Scientist: The target is an immunoglobulin-like domain-containing protein from Gammaproteobacteria.

Target sequence: TNLSLSATGSVAEGGQITYTATLTNASGSPVTVTLSNGAVITIKAGETTGTVNVPAPADDVYKDAGTVQATISSATGGNFEKLVSSTTPAVI

Starting nanobody, numbered sequentially along the chain: QVQLVESGGGLVQAGGSLRLSCAASGSISSFYEQGWYRQAPGKQRELVATIYSYGIIYYADSVKGRFTISRDNAKNTVYLQMNSLKPEDTAVYYCRHYRYEYSTLESYWGQGTQVTVSS

This is the structural model for those sequences.
């Protein structure tokens, strides 16, 4: 089973970023996905996707970057024999 | 719960070097942004250097070319290598790290470490 991460939304101050974690196969138990920025996504048992909405970072923490990105740091839970997490960053 | 522990400050002669460390303790090692601030007596606290989780780095103009921020993910530690130190660099240096907690952006501060550069 493969796990991937994507992002949509706005990096402008006051904007919202939606991170979506996607499994190729659902599990009988919840999957908790932790991102490189600290955000956490829960994929419910029987589902293949989960999301989290977070505020875009404030201007004082967002210097000179034209993009925002995150990666999967860890994934726990689920009843997979093998879970392969994508290393491709979710970029906006 | 995240605790930041700073070390490496001290007294050094102008032109010298110091290396500050900021170790994050506890079970959490995922951060959006990690950085260093400083505050001299009677002055406003200022941003010195920042490193984002995706590798972009920012330096204040006053330290460009002299200071280098780096990260050791295995040790969950962020460093500030300070070279060619000047008396103007004298300040308390604080690390600050940001991460999301659920849907809220949180930041954490270290206790501060004194850097004194004598002429």
């Amino acid at each position: 089973t493969n796990l991937s991460l994507s992002a949509t939304g706005s990096v402008a101050e006051g904007g919202q970023i939606t991170y979506t974690a996607t499994l190729t196969n659902a599990s009988g138990s919840p999957v908790t996905v932790t991102l490189s920025n600290g955000a956490v996504i829960t994929i419910k048992a029987g589902e293949t996707t989960g999301t989290v909405n977070v505020p875009a970072p404030a201007d004082d923490v967002y210097k000179d970057a034209g993009t925002v990105q995150a990666t999967i740091s860890s994934a726990t839970g689920g009843n997979f024999e093998k879970l392969v997490s994508s290393t491709t960053p979710a970029v906006i | 719960q995240v605790q930041l522990v700073e070390s490496g400050g001290g007294l050094v002669q102008a032109g010298g070097s110091l290396r500050l460390s900021c170790a994050a303790s506890g079970s959490i090692s995922s951060f959006y942004e990690q950085g260093w601030y400083r505050q001299a007596p009677g002055k406003q606290r200022e941003l010195v250097a920042t490193i984002y989780s995706y590798g972009i780095i920012y330096y204040a103009d006053s330290v460009k070319g002299r200071f280098t921020i780096s990260r050791d993910n295995a040790k969950n530690t962020v460093y500030l290598q300070m070279n060619s130190l000047k008396p103007e660099d004298t300040a308390v240096y604080y690390c600050r790290h940001y991460r999301y907690e659920y849907s809220t952006l949180e930041s954490y501060w270290g206790q501060g470490t004194q850097v004194t550069v004598s002429s």

All structures and binding effects here are computed, not measured.

What does R99S in the binder's CDR3 do?

Colleague: Predicted binding is reduced, so R99 stays. Neither version docks convincingly, leaving no contacts to explain the difference.

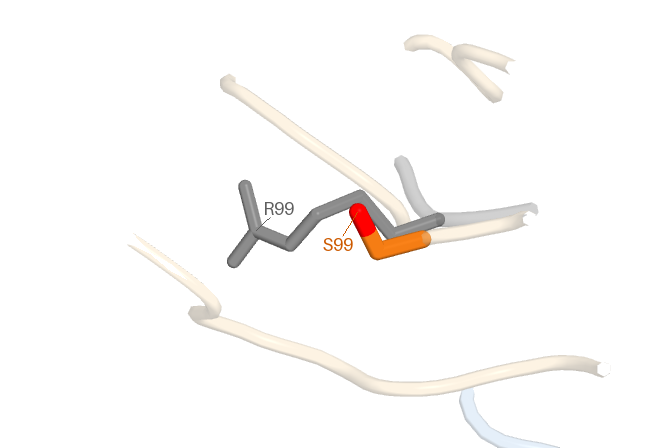
R99S, with the old side chain gray and the new orange; target residues, blue in close-ups, are too distant to appear here. In every panel, a dashed line is a polar contact in that particular model; the text follows the consensus of the predictions, so the two can differ.

Scientist: What about E33R, Y54S, Y58H and S103A together?

Colleague: A large predicted gain makes this the best design so far, and a defined pose appears. In CDR1, R33 forms salt bridges with target D59 and D60, an acidic pair that would probably repel the old glutamate. In CDR2, S54 hydrogen-bonds to the target's G66 backbone and H58 to its Y62, while A103 in CDR3 only grazes the surface. The charge reversal is an appealing explanation, but no mutation is isolated.

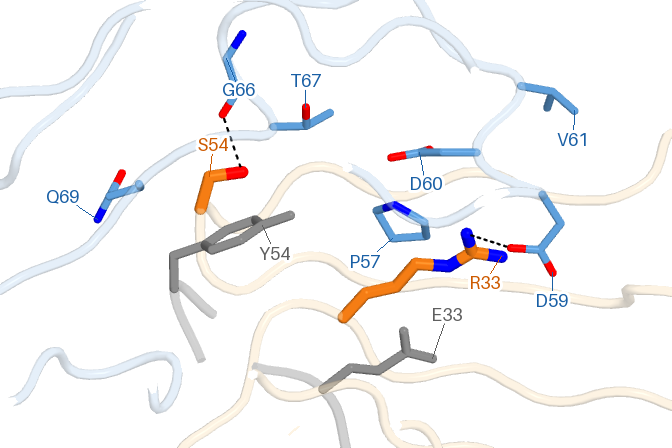
Y54S and E33R, with target D59, D60, G66 and Q69.

Scientist: Suppose we add F31I, S54R, Y98F and L105Y.

Colleague: Predicted affinity is far lower, with no reliable pose. Y98F removes the hydroxyl that bonds to target D59, and the larger residues at 54 and 105 might crowd target Q69 and P57.

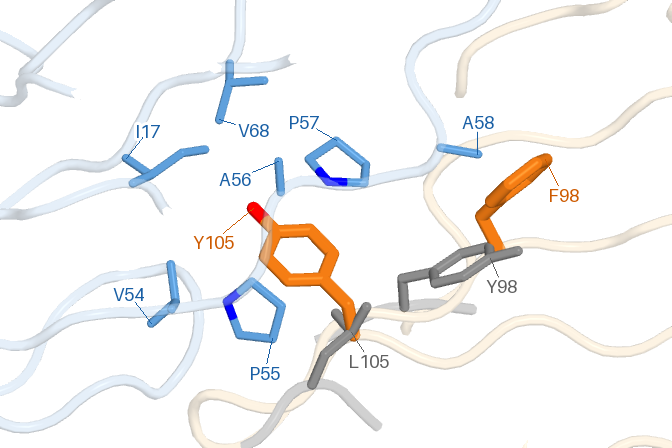
L105Y and Y98F, with target P55, A56, P57 and A58.

Scientist: And H58L alone?

Colleague: Predicted binding is improved, and L58 is carried forward. Histidine's hydrogen bond to target Y62 gives way to leucine lying against target V61 and K63, while binder Y52 gains contact with target V68. Nonpolar packing may suit this spot better than a polar bond.

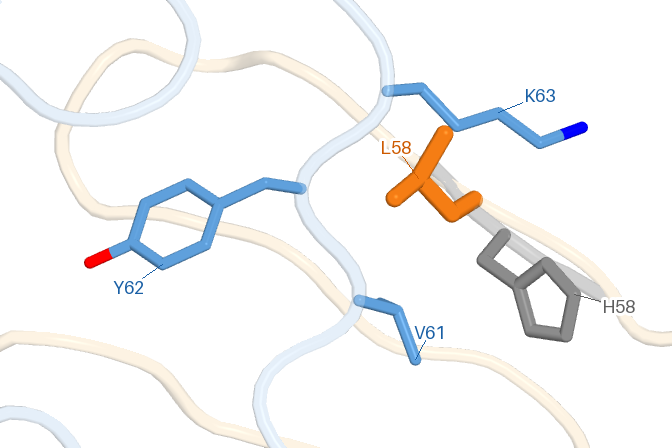
H58L, with target V61, Y62 and K63.

Scientist: How does Y32D in CDR1 fare?

Colleague: The modelled interaction gets much weaker and loses its defined pose. Y32 rests against target P57, D60 and V68 and hydrogen-bonds to D60 and Y62. Aspartate removes the ring and probably brings a negative charge too near D60.

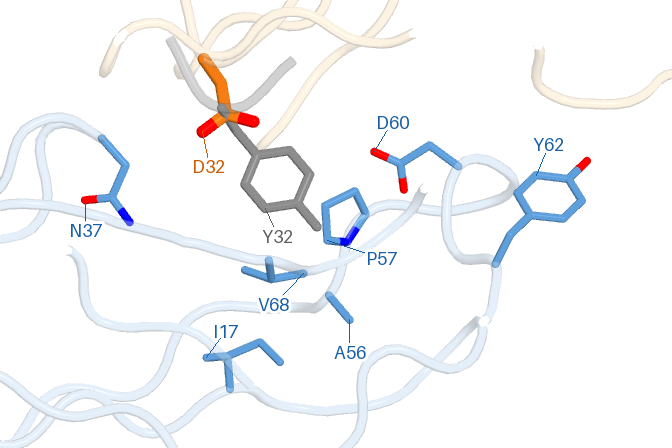
Y32D, with target P57, D60, Y62 and V68.

Scientist: What happens with F31L, R96N, Y100W and E101D?

Colleague: There is a large predicted loss, and docking becomes uncertain. R96N gives up a salt bridge to target D59, and tryptophan may not fit where Y100 lies between the target's N37–A39 and V54–P55 stretches. Their separate costs are unknown.

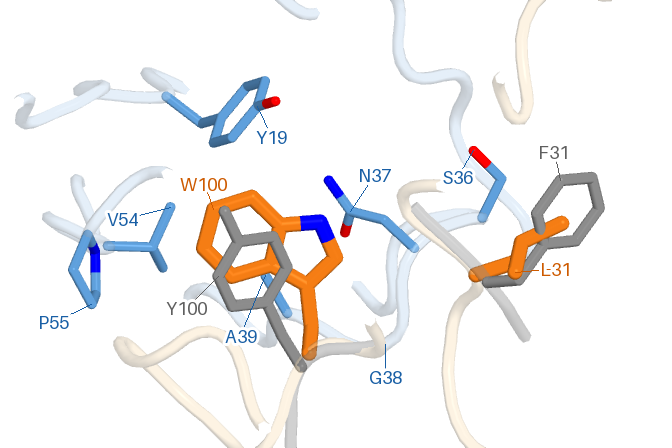
Y100W and F31L overlaid on the earlier pose, with target S36, N37, V54 and P55.

Scientist: And Y52L, I56S, E101D and Y102P?

Colleague: This mutant is predicted to weaken binding greatly, with no dependable pose. Leucine cannot replace Y52's hydrogen bonds to target D60 and the V61 backbone. Y102 pairs its backbone with target G38 and V40, a pattern that proline, lacking an amide hydrogen, could break.

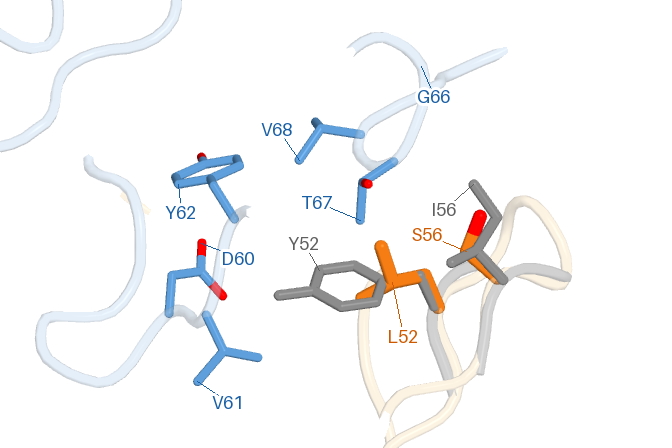
Y52L and I56S overlaid on the earlier pose, with target D60, V61, T67 and V68.

Scientist: What do F31S, R33H, Y100I and A103K do?

Colleague: Predicted binding is sharply reduced, and the binder's placement is unclear. Histidine is shorter than arginine and mostly neutral, so it probably cannot sustain the salt bridges to target D59 and D60. Y100I also removes a well-packed ring.

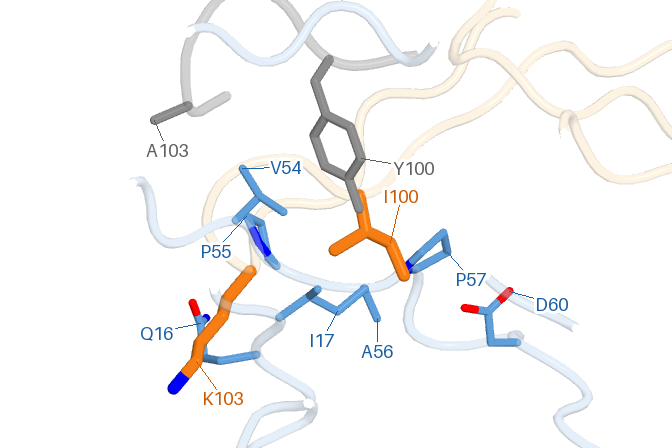
Y100I and A103K overlaid on the earlier pose, with target I17, V54, P55 and P57.

Scientist: How about Y52A, S54N, I56M and Y98L?

Colleague: Predicted affinity is much lower, though a pose survives. Unlike the tyrosines, which bond to target D60 and D59, A52 and L98 make no lasting contact. Binder Y32 also loses target D60 and V68. N54 still meets target Q69, while M56 only brushes D64 and T67. The missing tyrosines are plausible causes, though neither is isolated.

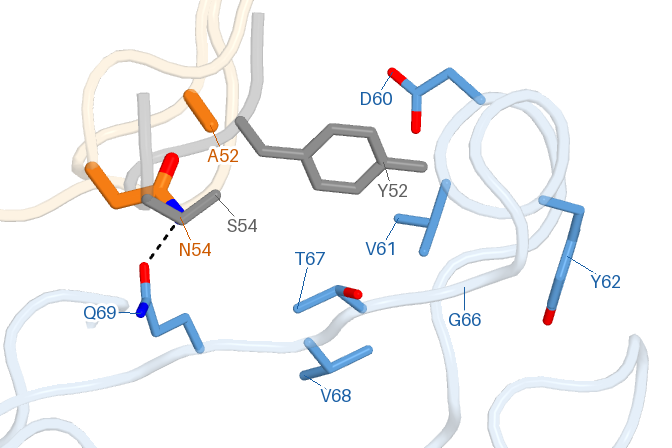
Y52A and S54N, with target D60, T67, V68 and Q69.

Scientist: Consider Y52H, I56V, R99G and Y100F.

Colleague: They bring a large predicted loss and no trustworthy pose. Rings remain at 52 and 100, but the hydroxyls that reach target D60 and the P55 backbone are gone. Glycine may also loosen CDR3.

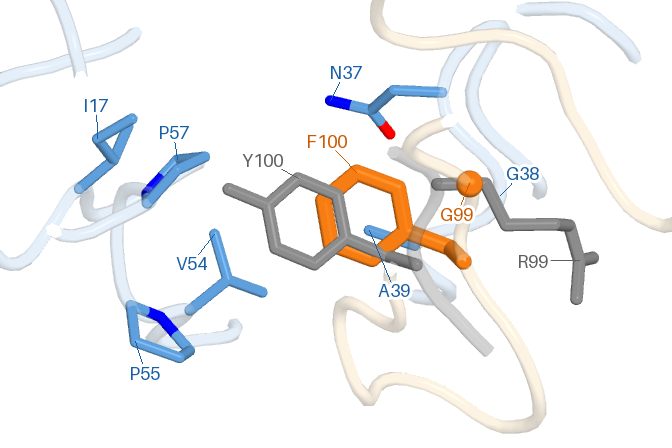
Y100F and R99G overlaid on the earlier pose, with target N37, G38, V54 and P55.

Scientist: What does Y32T do?

Colleague: Predicted binding is greatly reduced, again without a settled pose. Threonine is neutral, so charge alone cannot explain both substitutions here. The position seems to need tyrosine's reach toward target P57, D60 and V68.

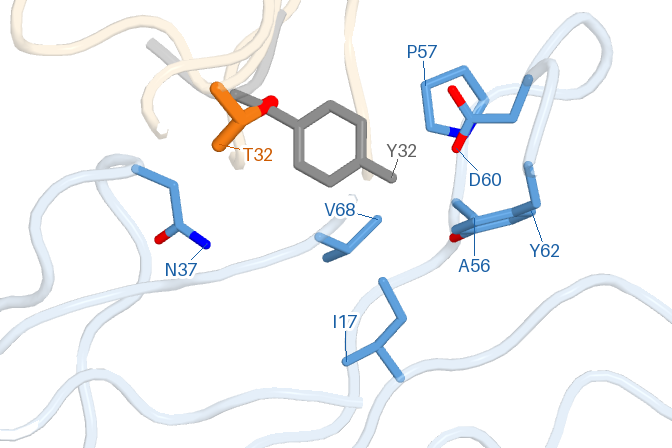
Y32T overlaid on the earlier pose, with target P57, D60, Y62 and V68.

Scientist: And I56S by itself?

Colleague: The modelled interaction gets stronger, making this the best design so far. Both residues sit against target T67, so the contacts do not explain the gain, though a small polar side chain may suit that neighbor. The earlier mutant containing I56S probably suffers from its other mutations.

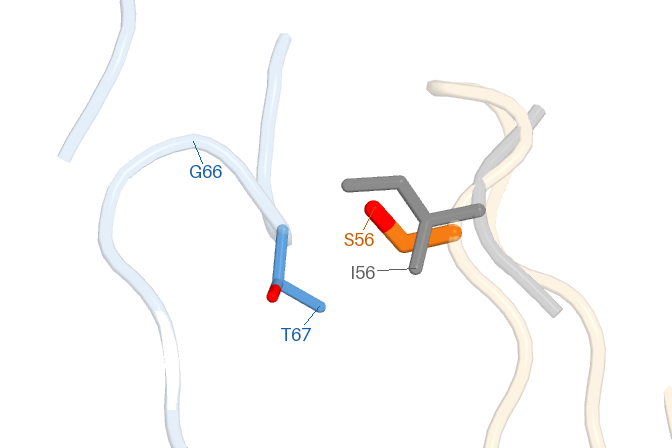
I56S, with target G66 and T67.

Scientist: What about Y102R in CDR3?

Colleague: Predicted affinity is lower. Y102 lies against target V40 and pairs with the G38 and V40 backbone, whereas arginine merely skims N37 and G38. Binder A103 gains a backbone bond to target N37, but binder F31 loses its own to S36. The ring may help keep the backbones aligned.

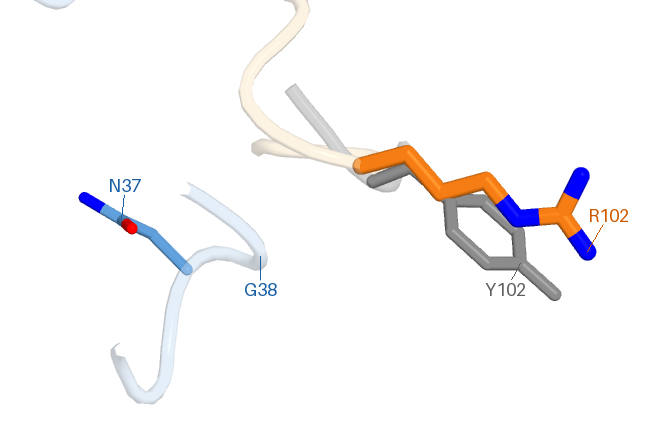
Y102R, with the old binder overlaid on the new pose beside target N37 and G38.

Scientist: How do S30K, Y32I, Y52L and Y102D fare?

Colleague: The predicted loss is large, with no convincing docking. The mutant removes the tyrosines at 32 and 52 that bond to target D60, along with the ring against target V40. Any of these could matter, as could lysine beside target N37.

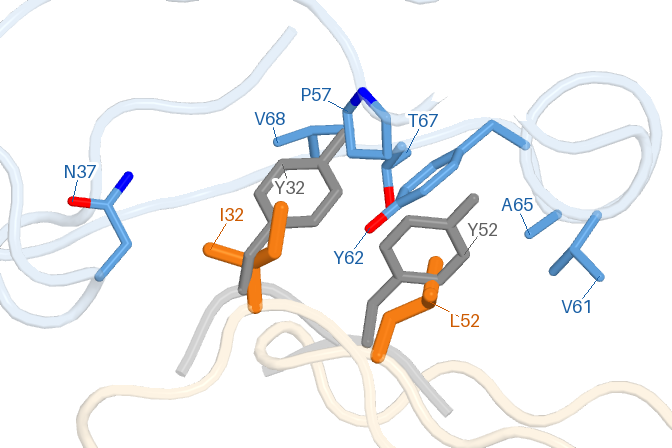
Y32I and Y52L, with target P57, V61, T67 and V68.

Scientist: And Y32F, R33I, Y100F and A103N?

Colleague: The modelled interaction gets far weaker, and the pose is unresolved. F32, I33 and F100 lack the polar groups that engage target D59, D60 and the P55 backbone, which suggests that hydrophobic bulk is insufficient.

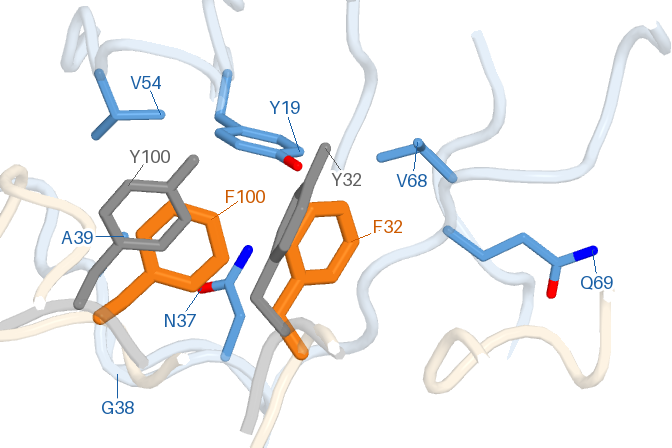
Y100F and Y32F overlaid on the earlier pose, with target N37, A39, V54 and V68.

Scientist: What does S53N in CDR2 do?

Colleague: It is predicted to weaken binding. Serine hydrogen-bonds to the target's Q69 backbone, while asparagine only grazes its S36. Despite some new packing elsewhere, binder S30 and F31 lose their contacts with target N37 and S36. The longer side chain may nudge CDR1 out of place.

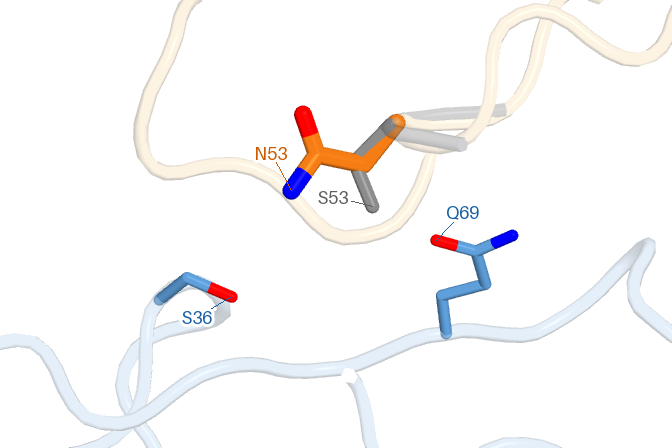
S53N, with target S36 and Q69.

Scientist: Suppose we make S29N, Y52D, L58I and Y100W.

Colleague: Predicted affinity is far lower, and no clear pose emerges. Y52D replaces a partner of target D60 with a like charge, and W100 lacks tyrosine's hydroxyl. Either could contribute.

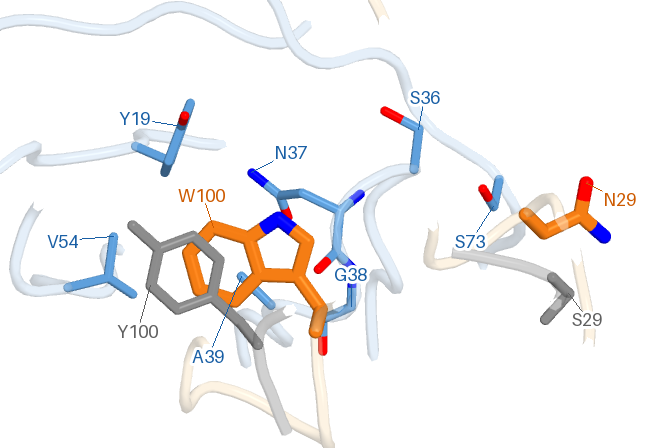
Y100W and S29N overlaid on the earlier pose, with target S36, N37, A39 and V54.

Scientist: And Y100F alone?

Colleague: Predicted binding is greatly reduced, with no reliable pose. Only the hydroxyl is removed, so its hydrogen bond to the target's P55 backbone appears crucial. That fits the predicted losses in every mutant with tryptophan, isoleucine or phenylalanine here.

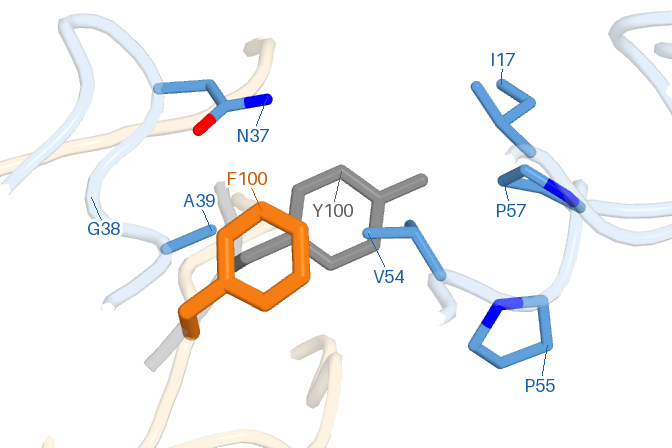
Y100F overlaid on the earlier pose, with target N37, A39, V54 and P55.

Scientist: What about R33I, S56T, E101R and T104E?

Colleague: They cause a large predicted loss, and the binder docks differently. I33 lies against target G38 and A39, whereas R33 engages D59 and D60, and the other new residues make no persistent contact. Losing the salt bridges may release the earlier pose, though R33I is not isolated.

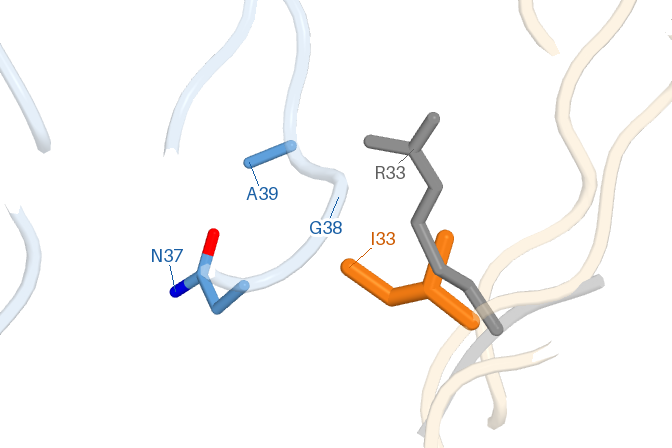
R33I, with the old binder overlaid on the new pose beside target N37, G38 and A39.

Scientist: Which design is best overall?

Colleague: The one carrying E33R, Y54S, I56S, Y58L and S103A. Its predicted binding is much improved over the start, with moderate confidence in the interface.

Its sequence: QVQLVESGGGLVQAGGSLRLSCAASGSISSFYRQGWYRQAPGKQRELVATIYSSGSILYADSVKGRFTISRDNAKNTVYLQMNSLKPEDTAVYYCRHYRYEYATLESYWGQGTQVTVSS

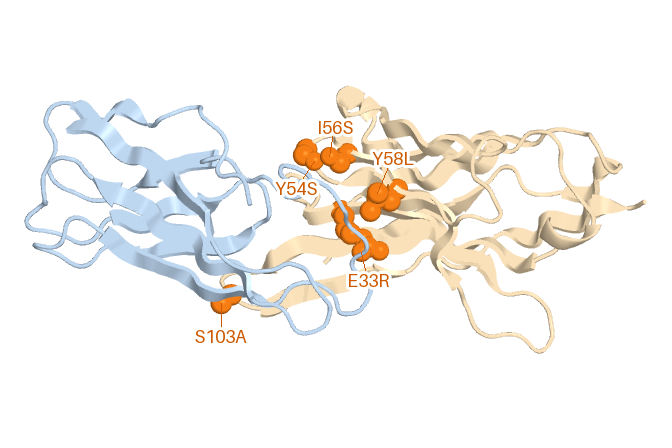
The final complex, with the target pale blue, the binder pale orange and side chains that differ from the start as orange spheres.

Scientist: What does this target want from a binder?

Colleague: The predictions favor positive charges and tyrosine hydroxyls around its acidic loop. Binder R33 pairs with target D59 and D60, and R96 with D59. Binder Y98 and framework Y37 hydrogen-bond to D59, and Y32 and Y52 to D60.

They also favor tyrosines at binder 100 and 102, pairing their backbones along target N37–V40, with Y100's hydroxyl reaching P55. In CDR2, they prefer small serines at 53 and 56, and leucine over histidine at 58.

Single mutations argue most strongly against shrinking Y32 or removing Y100's hydroxyl, and also against arginine at 102 or asparagine at 53. Combined mutations suggest, less directly, keeping R33, Y52, R96 and Y98, and avoiding acidic side chains near target D59 and D60.